Side-chain swaps in a minibinder against a Cupriavidus VapC toxin

The target is a VapC family toxin of a type II toxin-antitoxin system from Cupriavidus.

Target sequence: MIGLDTCVLVRHFTQDDTPQARHASRVIASFSSGCRGFVPLAALVELVWVLKKRYAFTRKRITRVLVAFLESHWIVLESYATVCRAMVRYGKTGIDFGDCVILESCQSMRCRFIYTFDRRASRVPGFRRVPD

Starting binder sequence: MRAGLEFLKRLADAIKDPEDRAKLQRLIEELEKHPAVAAIVAELFKEAREEQEKKPDPEVLEDLGLIAIGFITAALRRAQ

Structure prediction before any mutation:
């Protein structure tokens, strides 16, 4: 099993005109039942952030990236059940993907709520603003 | 279960791109042949289904439809 970091994933999904983009896609295409790829949760969350902030990917385009991971036969996602629930929440709520992962991770541990300093996030069910 | 499959069909209807819509329709047809897998997928969307029954949003339904393509694909492969 071979791990994929954020940089490799960014090259694959942005397909810039560099040899690294071709090499990244070749690596990802090479996985099989005998040798699977692994995507850490931290890398997945960072990937979505980079695509949004550095490459101006739209919400719909990010959704297709996330779906591509599910459609990938030989790629294993860390914390698969949490990621699945986070993807559904991302689709139904418009909340940033990183916050969806936080919410679903905390719910999997049966947290009563999640403290935040962010006023926008505190309006999301499950989050509470830290008291002054 | 039956409500869950009907919801997935509703998600397919909400997809604007005809190729994606047809893909989800075909995946749902295959899913119907595998009731245990269908139950797993339906459970994942249960909260969304209940919310969309109360307060429907066509843009949310489309986004969930695209996501359902991925989940059904993965779930059917894992059942092999």

All structures and outcomes described here are computed, so statements about binding express the quality of a predicted interface and have not been tested by experiment.

The first variant, K23N/R77Y, scores below the starting design, which remains the parent. In binder helix 2, K23 forms a salt bridge with target E71, whereas the shorter, neutral asparagine finds no steady partner. In helix 4, tyrosine still rests against target H73 but loses the hydrogen bond that R77 donates to the E71 backbone. Both swaps remove a polar link to the same target residue, and either could account for the decline.

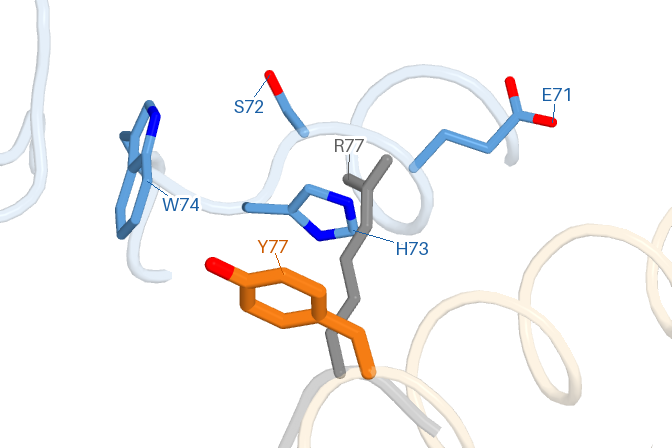
R77Y beside target E71, S72, H73 and W74, with the old side chain in gray, the new one in orange and target residues in blue. Here and below, any dashes link polar atoms that lie close in one sampled model; some don't hold up in repeat predictions, and the text doesn't count them.

With V60I/E62D, both in binder helix 4, the modelled interface improves. The partners stay the same: isoleucine lies against target K92 as valine does, and aspartate maintains the salt bridge to target K60. An extra carbon may cover the lysine's hydrocarbon stem better, and a shorter acid may hold its bridge with less flexibility, but the contacts do not show which swap matters. This variant becomes the parent.

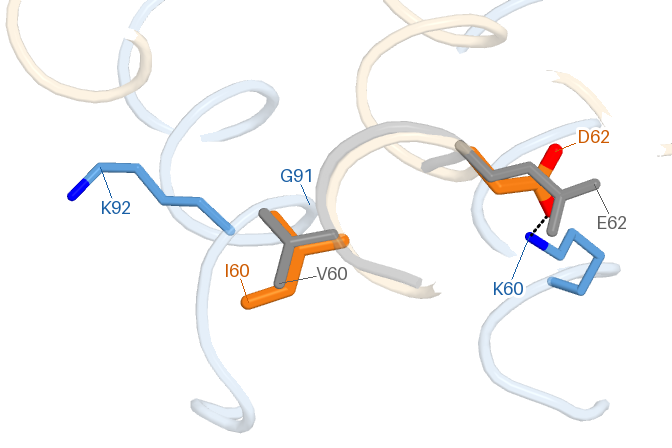
V60I and E62D with target K60, G91 and K92.

E51A/L64M is predicted to diminish binding sharply. E51, in binder helix 3, both lies along target K92 and pairs with its charge, and alanine does neither. Methionine at binder position 64, in helix 4, retains the leucine's contacts with target G91 and K92. Elsewhere, binder L44 loses target C84 and R85, and binder F45 loses target V88. This suggests a wider loosening of helix 3, although it cannot be assigned to one swap.

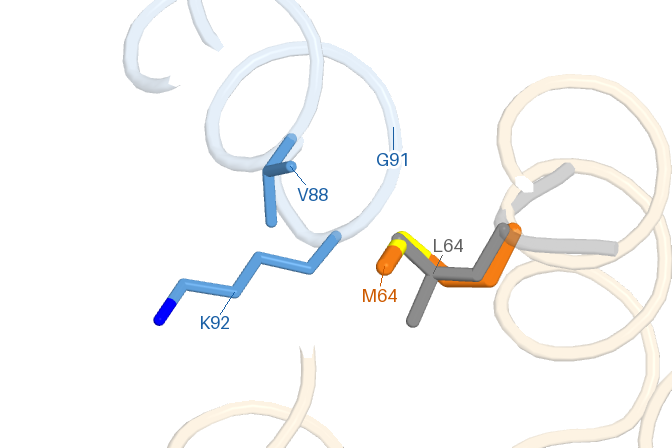
L64M with target V88, G91 and K92.

The single swap L64E scores far below the parent. Glutamate still touches target G91 and K92 but forms no salt bridge with the lysine, and binder E51 no longer lies along that residue. The position probably calls for a nonpolar side chain, since a carboxylate pressed against a glycine and a lysine stem would give up water without gaining a charged partner.

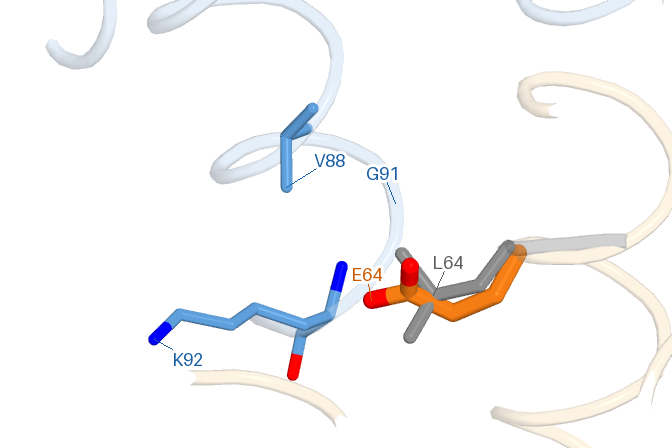
L64E with target V88, G91 and K92.

The modelled interface deteriorates markedly with I60S/T73R, a pair of swaps in helix 4. Serine remains in contact with target K92, though it offers much less nonpolar surface than isoleucine. Binder T73 only grazes target E71, while arginine lies against it and forms a salt bridge, and binder L64 gains contact with target V88. However, binder K23 loses its own bridge to E71, so the new ion pair may simply displace an existing one. The parent is unchanged.

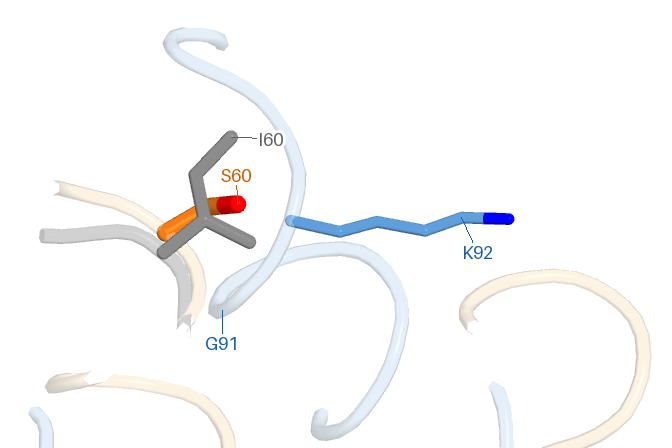
I60S with target G91 and K92.

A48E/L66R is far inferior by the score, and the binder can no longer be placed on the target with confidence. In the parent, A48 of helix 3 sits at the edge of target K92, and L66 of helix 4 lightly brushes target K60, T63, R64 and V67. An arginine facing K60 and R64 could be repelled, and a glutamate could crowd the alanine's site. Without a reliable model of the complex, both explanations are tentative.

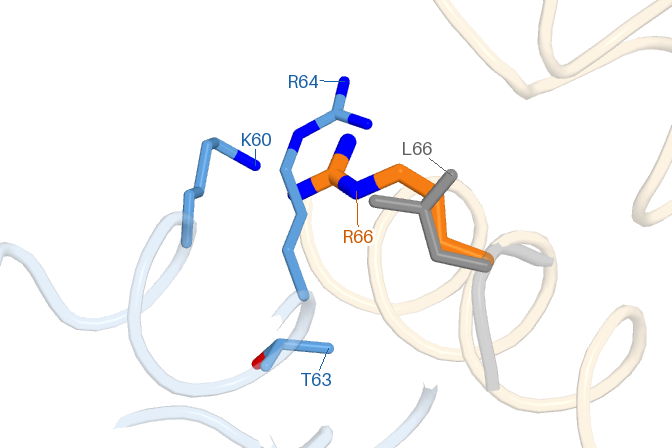
L66R with target K60, T63 and R64.

A48G/L64Y also scores far below the parent. Glycine gives up the alanine's slight contact with target K92 and is generally less favorable in a helix. Tyrosine reaches target V88 in addition to G91 and K92, but binder L44 comes away from target C84, R85 and V88. The bulky ring may push helix 3 off the surface, or the glycine may make that helix less stable.

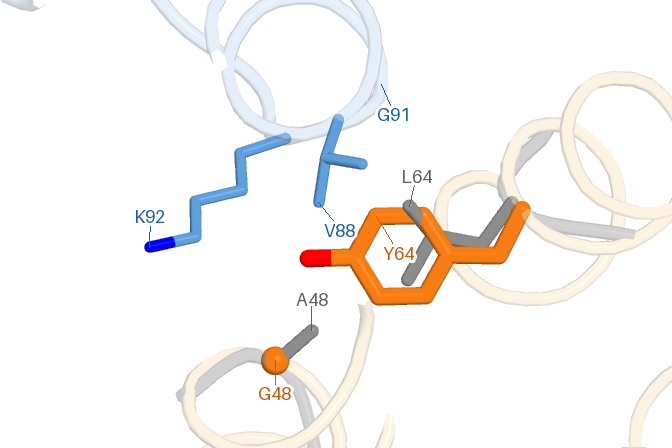
L64Y and A48G with target V88, G91 and K92.

For D62E/R77K, the model predicts greatly diminished binding. The restored glutamate keeps the salt bridge to target K60 and also lies against it. Lysine preserves the hydrogen bond to the target E71 backbone and the packing on H73, but lacks the hydrogen bond that R77 makes to H73 in this parent. Binder L44 also loses target C84. Arginine's ability to donate to several acceptors may matter, though these modest changes do not fully explain so large a drop.

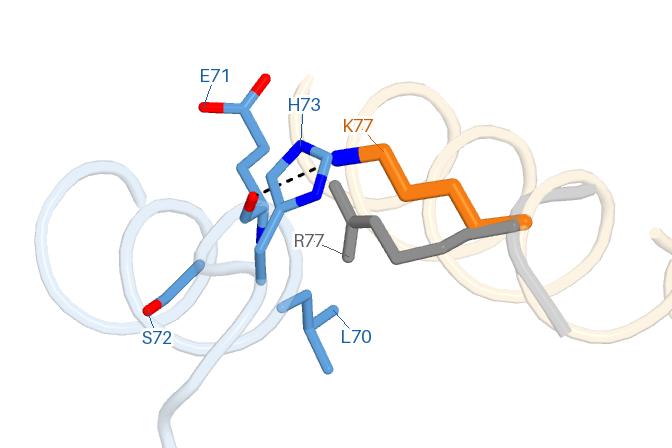
R77K with target L70, E71, S72 and H73.

With A48S/L64R, the modelled interface deteriorates severely. Serine has no lasting contact with the target, and arginine touches target K92 but loses the leucine's contact with G91. A positive charge beside that lysine is plausibly unfavorable. Together with L64E, the result suggests that this site accommodates neither charge well, although the serine may contribute here.

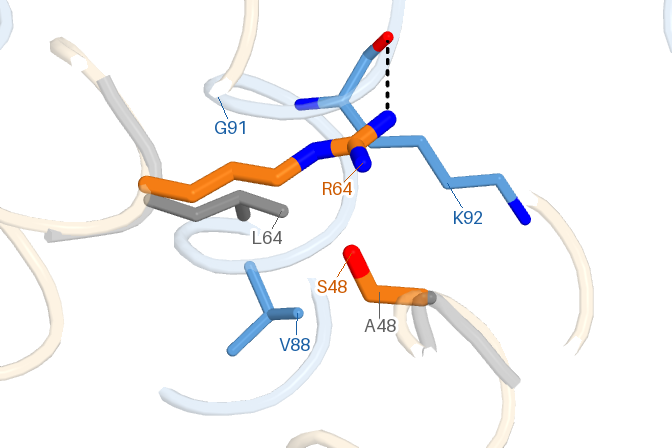
L64R and A48S with target V88, G91 and K92.

A48L/R77E falls far below the parent in score. Leucine makes fuller contact with target K92 than alanine does, but binder E47, next to it, loses its salt bridge to target R89. Glutamate at position 77 still packs against and hydrogen-bonds to target H73. It cannot donate to the backbone carbonyl of target E71, however, and it brings negative charge near that acidic residue. Either crowding in helix 3 or the charge reversal could be responsible.

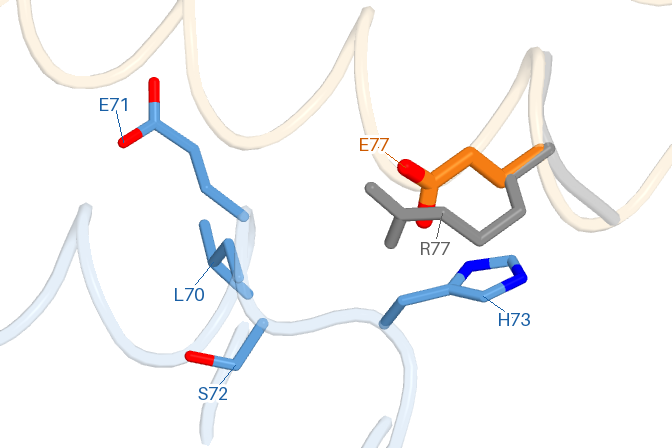
R77E with target L70, E71, S72 and H73.

On its own, L66D is predicted to diminish binding substantially. Aspartate replaces the leucine's light contacts with a salt bridge to target K60, a residue already paired with binder D62 and D63. Meanwhile, binder D20 in helix 2 loses its bridge to target R64, and binder R77 loses its hydrogen bond to H73. The added acid appears to duplicate an interaction while disturbing others.

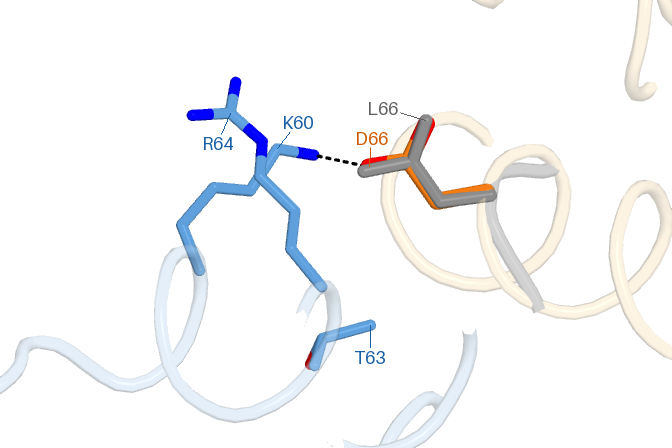
L66D with target K60, T63 and R64.

L66E is likewise far inferior to the parent by the score. The longer acid lies against target K60 and forms salt bridges with both K60 and R64, yet the bridge from binder D20 to R64 is again lost. Both acids may bring too much negative charge to an already paired patch, while removing nonpolar cover near target T63 and V67. Leucine is retained.

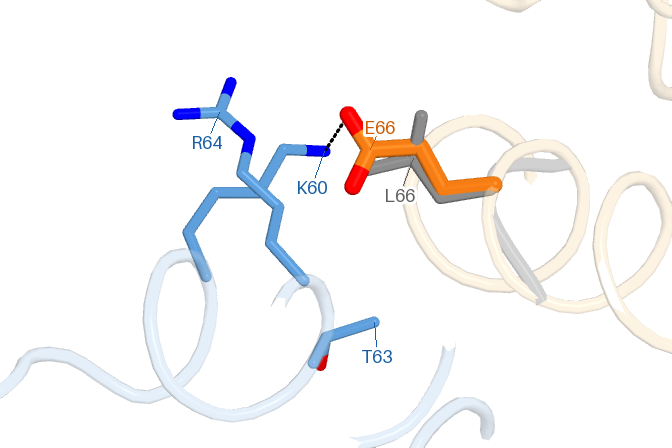
L66E with target K60, T63 and R64.

The swap A74S, in helix 4, is predicted to boost binding. Alanine makes only marginal contact with target L70 and Y80, whereas serine packs against both and hydrogen-bonds to Y80. Binder L64 and I67 also gain contact with target V88. The hydroxyl seems to supply a polar partner for the tyrosine with little added bulk, perhaps seating the whole helix more closely. This variant is the new parent.

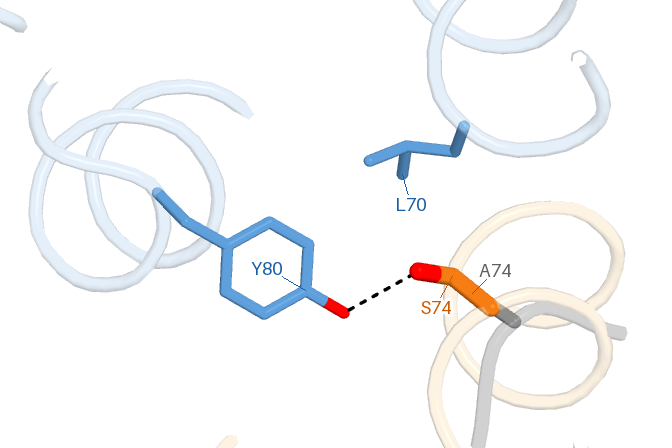
A74S with target L70 and Y80.

A48S/R77K scores below this parent. Serine skims target V88 and K92 just as alanine does, and lysine reproduces the arginine's hydrogen bond to the target E71 backbone and its packing on H73. The contacts therefore do not explain the decline. Each swap has appeared in another unfavorable pair, but neither is tested alone.

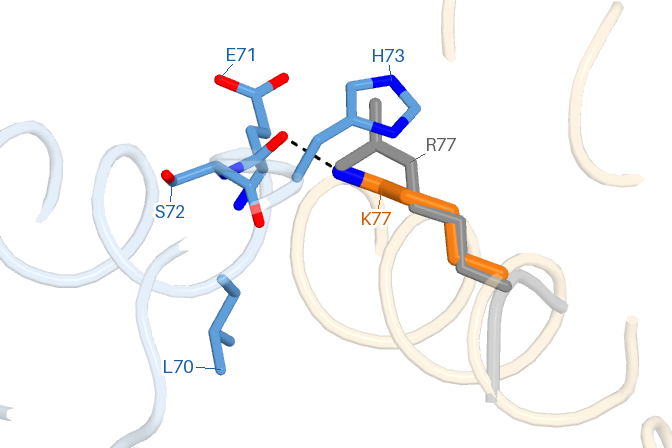
R77K with target L70, E71, S72 and H73.

R49A/E51D, in helix 3, leaves the score essentially unchanged, and the parent is kept. Neither arginine nor alanine at binder position 49 has a steady contact with the target. Aspartate at 51 gives up the glutamate's packing along target K92 but preserves the salt bridge, suggesting that charge matters more than length here.

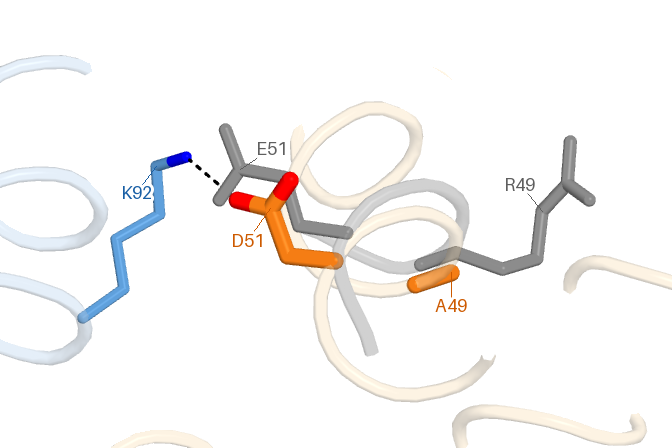
E51D and R49A with target K92.

With E51N, the modelled interface deteriorates. Asparagine is close to aspartate in size but uncharged, and it only grazes target K92, with no salt bridge. Binder L64 also loses contact with target V88. Alongside the E51D and E51A variants, this supports a role for negative charge at position 51.

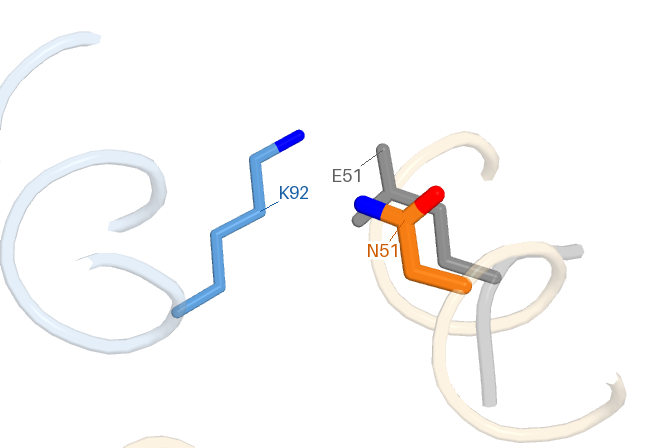
E51N with target K92.

The best design overall carries V60I/E62D/A74S. It scores far above the starting design, and its interface is predicted with confidence.

Final binder sequence: MRAGLEFLKRLADAIKDPEDRAKLQRLIEELEKHPAVAAIVAELFKEAREEQEKKPDPEILDDLGLIAIGFITSALRRAQ

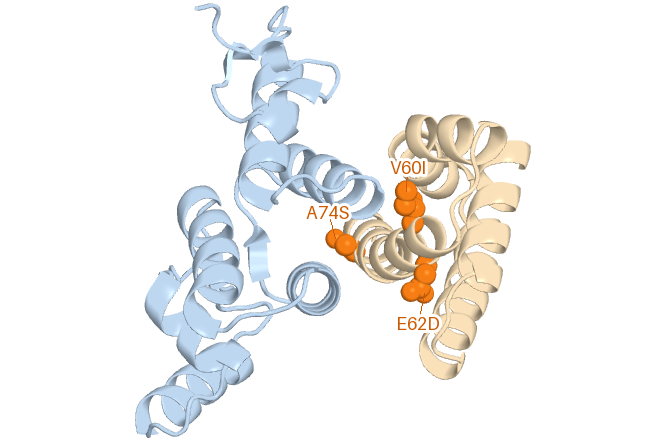
The final complex, with the target in pale blue, the binder in pale orange and side chains that differ from the start as orange spheres.

The predictions favor a binder that covers the target's nonpolar surface around L70, C84 and V88 and pairs with the surrounding charges. Binder L44, F45, I67 and F71 provide that cover, although none is varied here. Near target G91 and K92, the favored arrangement is isoleucine at binder position 60, leucine at 64, alanine at 48 and an acid at 51, with binder E47 bridging to R89 and K92. Binder D62 and D63 pair with target K60, and D20 with target R64, beside a leucine at 66. Target E71 is served by binder K23 and R77, and target Y80 by the small hydroxyl side chain of S74 and packing from R78. The predictions argue against charge at binder positions 64 and 66, a neutral residue at 51, and new salt bridges that come at the expense of existing ones. Changes at 48 and 77 also fare poorly, though they are only ever tested alongside another swap.